Substitutions in a nanobody against a DUF4258 domain-containing protein

This site asks a single binder to satisfy several kinds of chemistry. Aromatic and aliphatic side chains lie close to charged ones, while an exposed strand and a glycine-containing turn offer backbone groups for hydrogen bonding. The target was a DUF4258 domain-containing protein, and the binder was a nanobody. All structures and binding effects here came from computation rather than measurement.

Target sequence: MSDLLPFPLSKKKALEIIRELSIGSERVFYSKHARSRMIEREITMPDVMECLRRGQVTDGPYQAPGGDWRFTISWFRAGSPLQIVGAIDVDEDGKYLVIVTTMQRER

Starting nanobody: EVQLVESGGGLVQPGGSLRLSCAASGRTDNVHRMGWYRQAPGKGRELVAGIRVGINLKGYADSVKGRFTISRDNAKNTLYLQMNSLRPEDTAVYYCAFVIRERVGNILELYVYWGQGTLVTVSS

Predicted structure:
């Protein structure tokens, strides 16, 4: 059980996990929806990684019906907040992140 | 495209037992999680028991630990919930859920599929 997520998952512990997983990019995955939003808003994968590495958790973590832990993390990009909704989950290779969507209010 | 059909609900006296079944059909490869949820009148849907398939880990809500047992039949893609020592507080509609994980490169999707539910009533 030592490689599982703590329960409940605190905001502080969630941020620690996000930082750990964002050192590299190999355990950070993207939903199709997130990629679509990124293209629409011209948000790049480096922008996302900077937010994960430097941002602050502004919502969650909450456990979703699928069992993953959802959070919102925010960091400034081009003069306004970039918000990323992500999920922390565990598989047989360990912890991983999924970028669920991105938001930046420019319209 | 996963279809889930629950069965085994009914009326039972306190202290009794029921066994719920959830038969899955369609695309059942890449199942990440399986679980039973319940929703009592006027309350939100809550996780009762779950299996994390890839790491063979079972988990239970505190309210059902020691009384409920989740299990699966790998050959038939069927999920079970054995409910013993039932209490009136266990009265709810019980839902089966499968979480399918699909990955291509750095794209990963989680799809949650729900059954229509089966009613469990525990009443004297």
């Amino acid at each position: 059980m030592s490689d599982l997520l703590p329960f409940p998952l605190s905001k502080k512990k969630a941020l620690e996990i996000i930082r750990e997983l964002s050192i590299g990019s190999e355990r950070v995955f993207y939903s199709k929806h997130a990629r679509s939003r990124m293209i629409e808003r011209e948000i790049t994968m480096p922008d996302v990684m900077e937010c994960l590495r430097r941002g602050q958790v502004t919502d969650g973590p909450y456990q979703a019906p699928g069992g993953d832990w959802r959070f919102t993390i925010s960091w400034f990009r081009a003069g306004s907040p970039l918000q990323i909704v992500g999920a922390i989950d565990v598989d047989e290779d360990g912890k991983y992140l999924v970028i669920v969507t991105t938001m930046q209010r420019e319209r | 495209e996963v279809q889930l059909v629950e069965s085994g609900g009914g009326l039972v006296q306190p202290g009794g037992s029921l066994r719920l079944s959830c038969a899955a059909s369609g695309r059942t490869d890449n199942v990440h999680r399986m679980g039973w949820y319940r929703q009592a009148p006027g309350k939100g849907r809550e996780l009762v028991a779950g299996i994390r398939v890839g790491i063979n880990l079972k988990g239970y809500a505190d309210s059902v630990k020691g009384r409920f047992t989740i299990s699966r039949d790998n050959a038939k893609n069927t999920l079970y919930l054995q409910m013993n020592s039932l209490r009136p507080e266990d009265t709810a509609v019980y839902y089966c859920a499968f979480v399918i994980r699909e990955r291509v490169g750095n794209i990963l999707e989680l799809y949650v599929y729900w059954g229509q539910g089966t009613l469990v009533t525990v009443s004297s």

Numbering runs sequentially along each chain, not by an antibody scheme. Substitutions are always in the nanobody, and target residues are marked as such. Each variant was made from, and compared with, the best design so far, called the parent.

Variant 1. Leu57Met changed a CDR2 residue that rested against target Leu4. The variant was level with the parent by the score and was not kept. Methionine only grazed target Asp3, suggesting that the original hydrophobic contact mattered little.

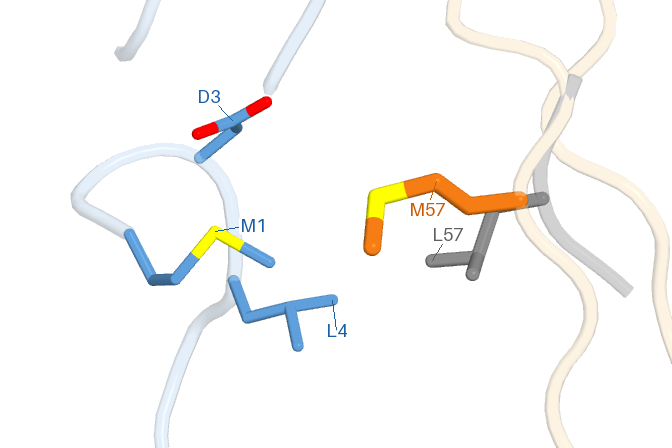
Leu57Met near target Met1, Asp3 and Leu4, with the old side chain gray, the new one orange and target residues blue. Throughout, dashed lines are the polar contacts of just the one model drawn; the discussion ignores those that don't recur across predictions.

Variant 2. Leu57Ser/Arg103Lys altered the same leucine and a CDR3 arginine that lay on target Phe29, near the like charge of target Arg27. Predicted binding was essentially unchanged, and the parent stayed. Ser57 made no lasting contact, again suggesting a tolerant position, while Lys103 still lay on Phe29, as its similarly long side chain allows.

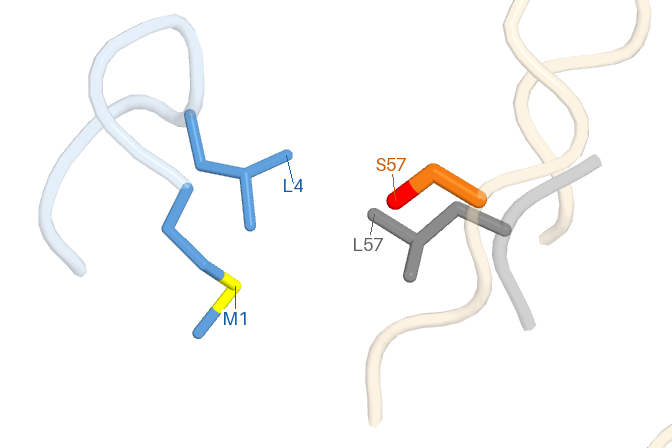
Leu57Ser near target Met1 and Leu4.

Variant 3. Ile55Ala/Leu108Phe changed a CDR2 contact with target Glu92 and a CDR3 leucine nestled against target Phe29, Tyr96 and Val98. The leucine's backbone also hydrogen-bonded to that of target Tyr30. The pair was predicted to diminish binding sharply, and no reliable binding pose emerged. A rigid ring may not fit the leucine's space, although shortening Ile55 could also have contributed.

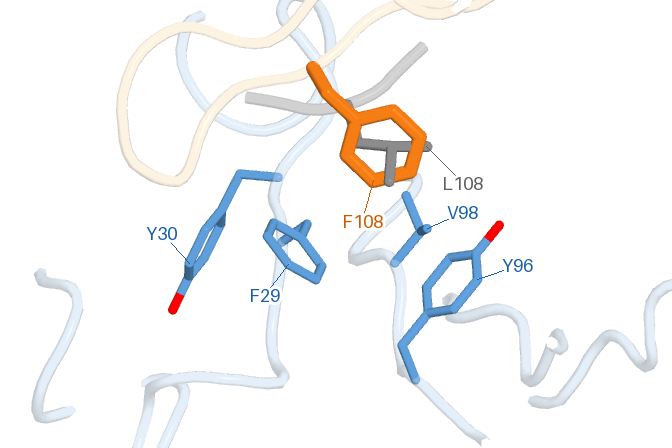
Leu108Phe beside target Phe29, Tyr30, Tyr96 and Val98.

Variant 4. Arg33Tyr/Leu110Arg removed one arginine and added another. In CDR1, Arg33 had formed a salt bridge with target Asp89, hydrogen-bonded to the target Gly66 backbone and touched target Gly67; in CDR3, Leu110 had only brushed target Asp68, Asp89 and Tyr96. The variant was predicted to bind more tightly and became the parent. Tyr33 lay against both glycines, while Arg110 bonded to the Gly66 backbone and bridged both aspartates, despite nearby target Arg70. Nanobody Arg52 also gained contacts with target Gly67 and Val90. The charge seemed better placed at 110, but neither substitution was tested alone.

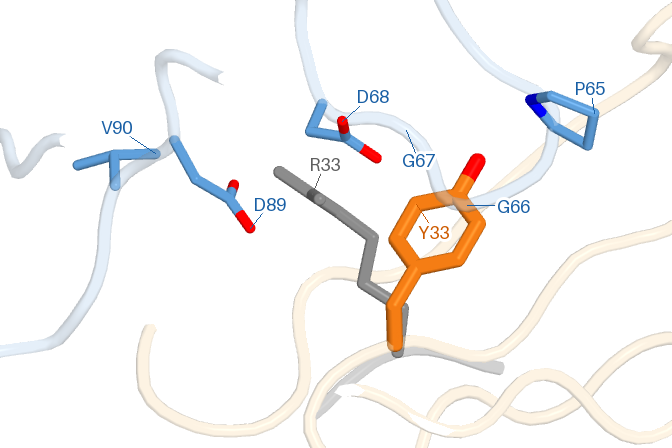
Arg33Tyr near target Gly66, Gly67, Asp68 and Asp89.

Variant 5. Ile107Pro/Leu108Phe changed adjacent CDR3 residues: Ile107, which leaned on target Lys32 and Arg35, and the leucine at the hydrophobic patch. This variant was far inferior by the score, with no trustworthy pose. Phe108 was again suspect, but proline restricts the backbone and could have disturbed the neighboring hydrogen bonds to target Tyr30.

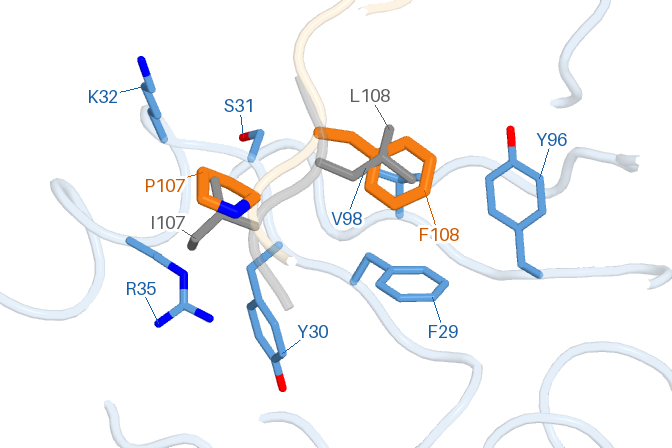
Ile107Pro/Leu108Phe near target Phe29, Tyr30, Lys32, Arg35 and Tyr96.

Variant 6. Gly54His/Asn106Tyr enlarged a CDR2 glycine that skimmed target Glu92 and a CDR3 asparagine whose backbone paired with target Tyr30. The score hardly moved, so the parent stood. His54 remained peripheral, while Tyr106 kept the backbone bond and added packing against target Tyr30, Arg35 and Met45. Those extra contacts brought no evident net gain.

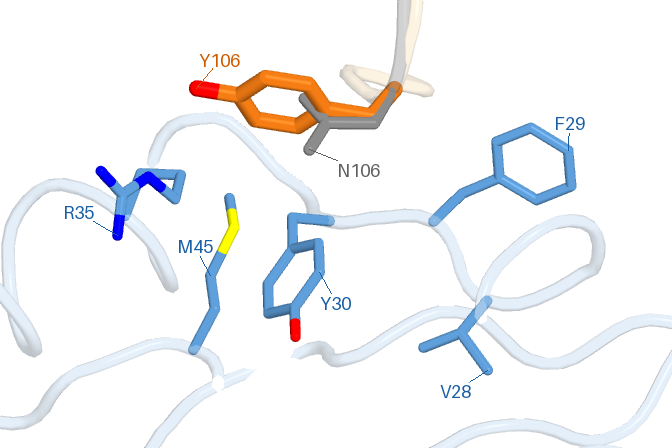
Asn106Tyr beside target Tyr30, Arg35 and Met45.

Variant 7. His32Asn/Ile107Tyr replaced a CDR1 histidine hydrogen-bonded to target Asp89 and Tyr96, along with the isoleucine against target Lys32 and Arg35. Together they were predicted to diminish binding. Asn32 held no steady contact, and Tyr107 retained only Arg35. Although polar, asparagine may have been too short to reach the histidine's partners; the lost Lys32 contact could also have mattered.

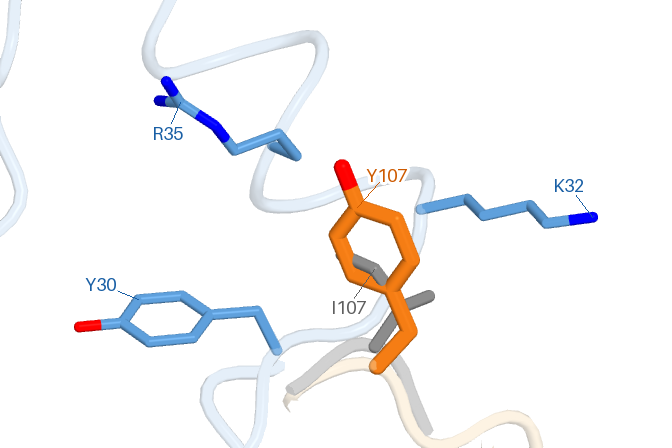
Ile107Tyr near target Tyr30, Lys32 and Arg35.

Variant 8. Val99Leu/Arg101Ser changed two CDR3 residues. Val99 had lightly touched target Gly66, and Arg101 had made a salt bridge with target Asp91 and a hydrogen bond to target Tyr96. The variant was predicted to bind more weakly. Leu99 remained marginal, Ser101 lost the arginine's contacts, and nanobody Leu108 slipped off Tyr96. Losing the arginine's reach and charge was the likelier cause.

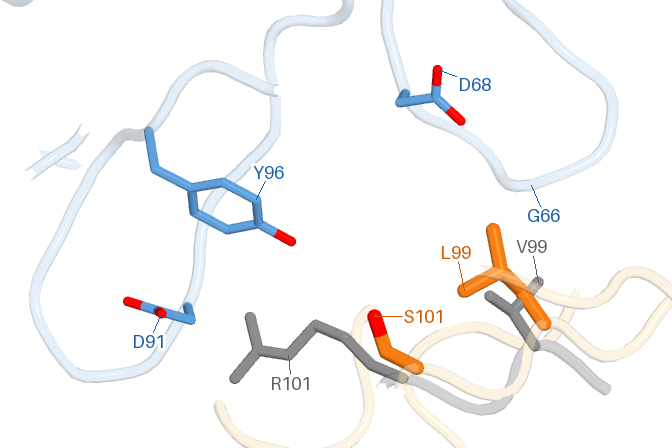
Val99Leu/Arg101Ser near target Gly66, Asp91 and Tyr96.

Variant 9. Arg103Asp/Leu108Trp reversed the charge of a residue lying on target Phe29 and enlarged the leucine against target Phe29, Tyr96 and Val98. Predicted binding was much weaker, and the complex could not be modelled with confidence. This fitted a size limit at 108, though the charge reversal could have shared the blame.

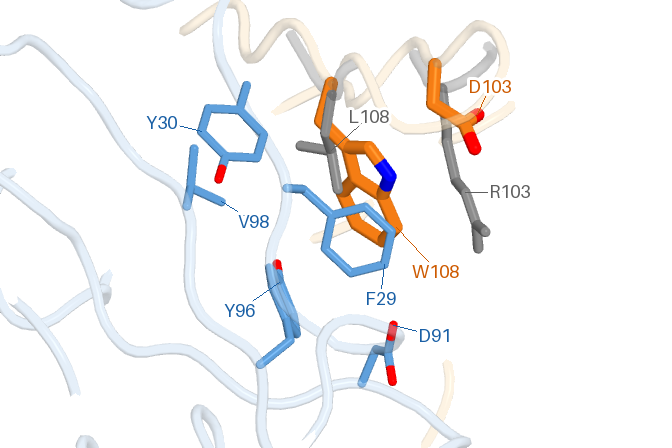
Arg103Asp/Leu108Trp near target Phe29, Asp91, Tyr96 and Val98.

Variant 10. Asn106Leu/Leu108Val changed both residues paired with the backbone of target Tyr30, the second also covering the hydrophobic patch. By the score it was a tie, and the parent remained. Both backbone bonds survived, and Leu106 reached target Met45. Val108 kept target Phe29 and Val98 but lost target Tyr96, against which nanobody Arg101 now packed. The patch apparently tolerated a smaller aliphatic residue in this combination.

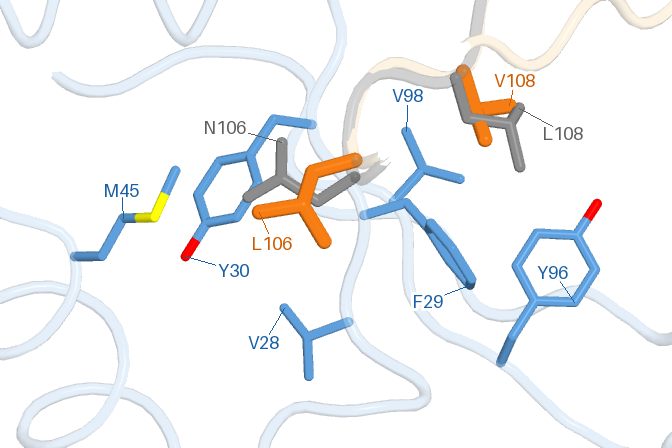
Asn106Leu/Leu108Val beside target Phe29, Tyr30, Met45, Tyr96 and Val98.

Variant 11. His32Val/Arg110Tyr replaced the histidine bonded to target Asp89 and Tyr96 and the arginine bridging target Asp68 and Asp89. The result was greatly inferior by the score. Val32 had no stable contact, and Tyr110 took over hydrogen bonding to Asp89 and Tyr96. Nanobody Arg52 shifted its contacts, and framework Trp114 left target Pro65. A neutral hydroxyl probably could not replace both the histidine and the salt bridges.

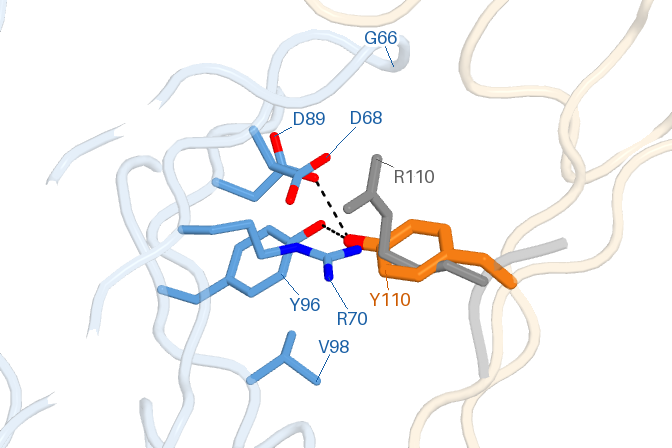
Arg110Tyr near target Asp68, Arg70, Asp89 and Tyr96.

Variant 12. Tyr33Thr/Gly54Tyr took away the ring lying on target Gly66 and Gly67 and put one where glycine had skimmed target Glu92. This was predicted to diminish binding greatly. Thr33 scarcely reached Gly66. Tyr54 packed against target Val90, Asp91 and Glu92 and bonded to the Glu92 backbone, but nanobody Arg52 and Ile55 lost contacts. Uncovering the glycine turn, displacing CDR2, or both may have outweighed the gains.

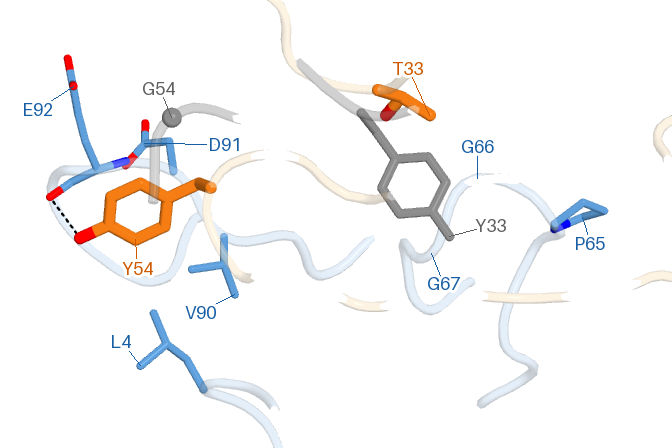
Tyr33Thr/Gly54Tyr near target Gly66, Gly67, Val90, Asp91 and Glu92.

Variant 13. Arg52His changed a CDR2 residue that bonded to the target Gly67 backbone, formed a salt bridge with target Asp89 and touched target Val90. On its own, it was predicted to boost binding, and the variant became the parent. His52 hydrogen-bonded to Asp89 and stayed against Val90. With nanobody Arg110 already serving that aspartate, a compact, largely neutral donor may have fitted better than a second arginine.

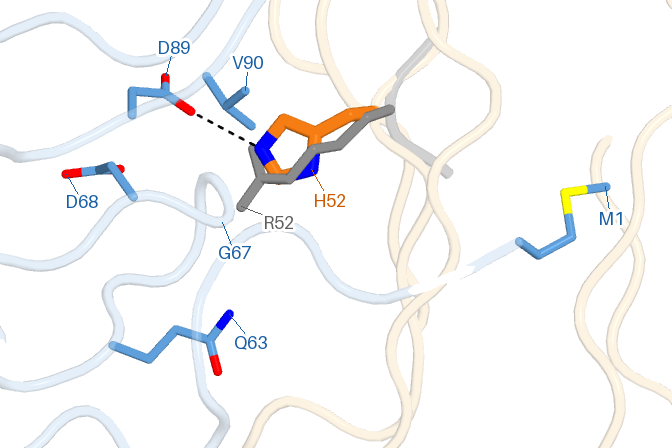
Arg52His beside target Gly67, Asp89 and Val90.

Variant 14. Gly105Met/Leu108Ile changed a CDR3 glycine just within reach of target Phe29 and the leucine on the hydrophobic patch. Predicted binding stayed about the same, and neither was adopted. Met105 added little, while Ile108 preserved the leucine's contacts, consistent with their matching size. Nanobody His32 lost its bond to target Tyr96 and Ile107 left target Lys32, without evident net cost.

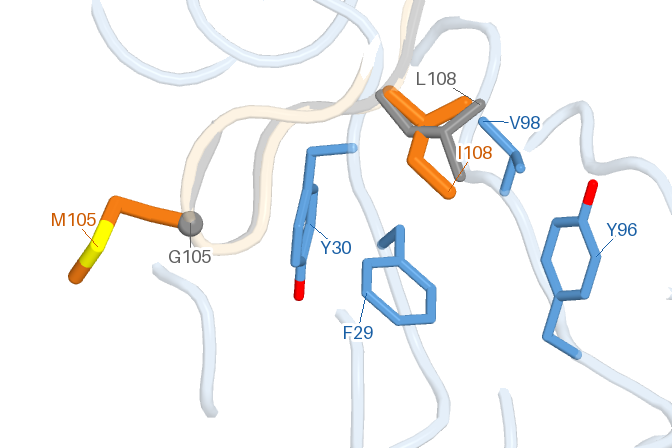
Gly105Met/Leu108Ile near target Phe29, Tyr30, Tyr96 and Val98.

Variant 15. Gly59Arg/Val99Ser changed a CDR2 glycine with no persistent target contact and the valine now resting on target Gly66. The variant was superior by the score and became the parent. Arg59 hydrogen-bonded to the target Leu5 backbone and lay against target Phe7, while nanobody Leu57 released target Leu4. Ser99 kept the Gly66 contact. The new hold on the target's N-terminal segment was a plausible explanation, though serine's share was not separated.

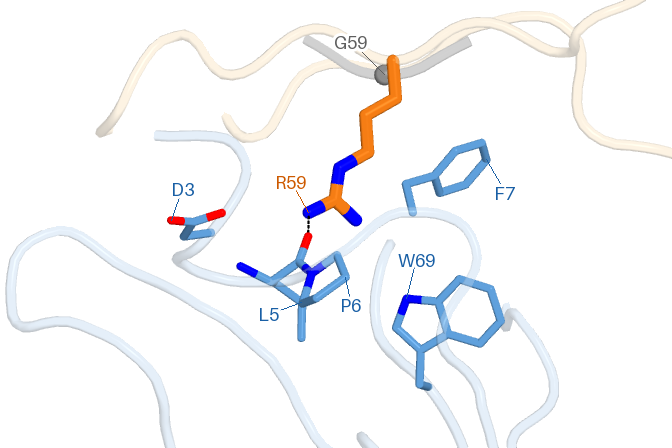
Gly59Arg near target Leu5, Pro6 and Phe7.

Variant 16. Gly54Pro/Glu109Tyr altered the glycine near target Glu92 and a CDR3 glutamate that touched target Lys32 and hydrogen-bonded to its backbone. The variant was predicted to bind far more weakly. Tyr109 kept the packing but lost the bond. Pro54 contacted target Asp91 and Glu92, while nanobody His52 lost its hydrogen bonds and Ile55 left Glu92. Either a distorted CDR2 or the missing carboxylate could have been responsible.

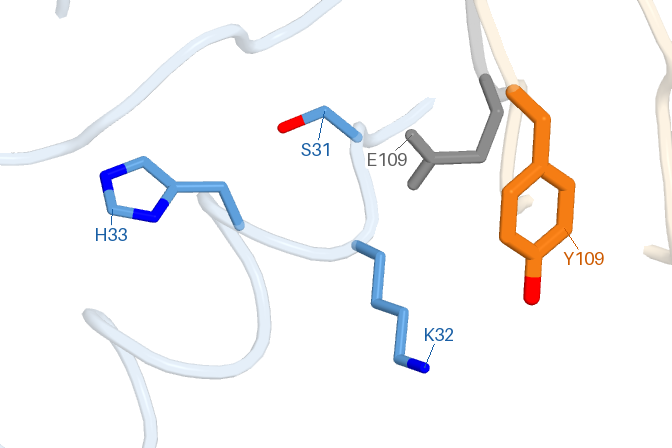
Glu109Tyr beside target Ser31, Lys32 and His33.

Variant 17. His52Gln/Gly54Lys replaced the same glycine and the histidine, which in this parent packed against target Gly67 and Val90 and bonded to the Gly67 backbone and target Asp89. The pair was inferior by the score. Gln52 kept both hydrogen bonds but lost the packing on Gly67, and Lys54 touched target Glu92 without a salt bridge. Nanobody Ser99 and Arg101 each lost a packing contact too. A ring at 52 may have fitted more snugly, but the contacts did not settle the cause.

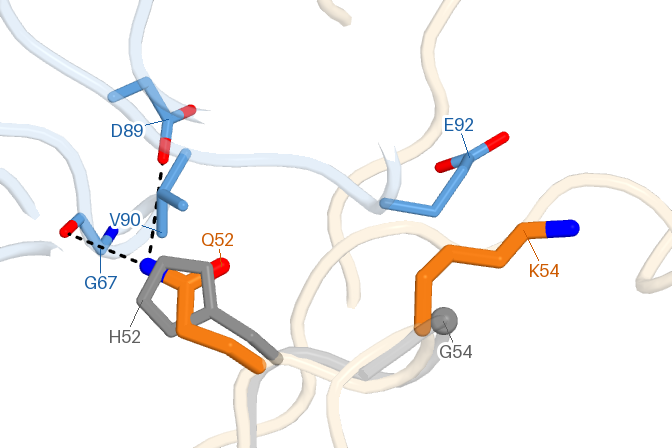
His52Gln/Gly54Lys near target Gly67, Asp89, Val90 and Glu92.

The best design was variant 15, carrying Arg33Tyr/Arg52His/Gly59Arg/Val99Ser/Leu110Arg. It was predicted to bind far more tightly than the starting nanobody, with a confidently modelled interface.

Final nanobody: EVQLVESGGGLVQPGGSLRLSCAASGRTDNVHYMGWYRQAPGKGRELVAGIHVGINLKRYADSVKGRFTISRDNAKNTLYLQMNSLRPEDTAVYYCAFSIRERVGNILERYVYWGQGTLVTVSS

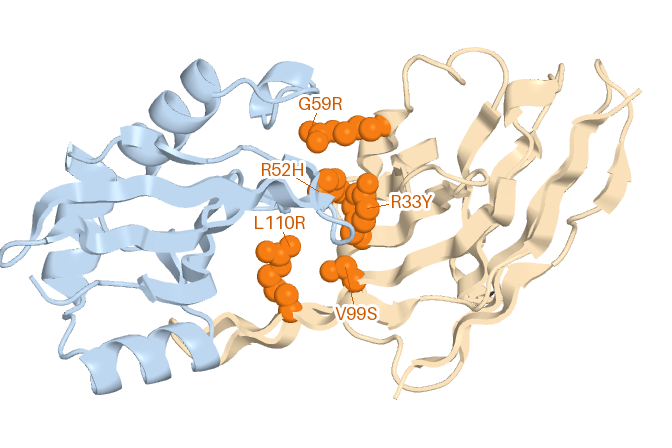
The final complex, with the target pale blue, the nanobody pale orange and side chains that differ from the start as orange spheres.

Overall, the predictions favored a CDR3 whose backbone paired with target Tyr30 through positions 106 and 108, with an aliphatic side chain at 108 against target Phe29 and Val98. Leucine, isoleucine and valine all appeared acceptable there. Around the acidic patch, they favored Arg110 for target Asp68 and Asp89, Arg101 for target Asp91, and histidines at 32 and 52 as hydrogen-bonding partners for Asp89. The target's Pro65–Gly67 turn was covered by nanobody Tyr33 and framework Tyr37 and Trp114. Toward the edges, Arg59 held the target's N-terminal segment, and Ile107 and Glu109 met target Lys32.

The predictions argued against aromatics at 108, proline at 54 or 107, a small residue at 33, and removing the polar contacts at 32, 101, 109 or 110, although each warning came from paired substitutions. Positions 57, 105 and 106 looked tolerant, and added bulk at 54 never came with a gain. Side chains that suited their partners and left neighboring contacts intact generally fared better than those that simply touched more of the target.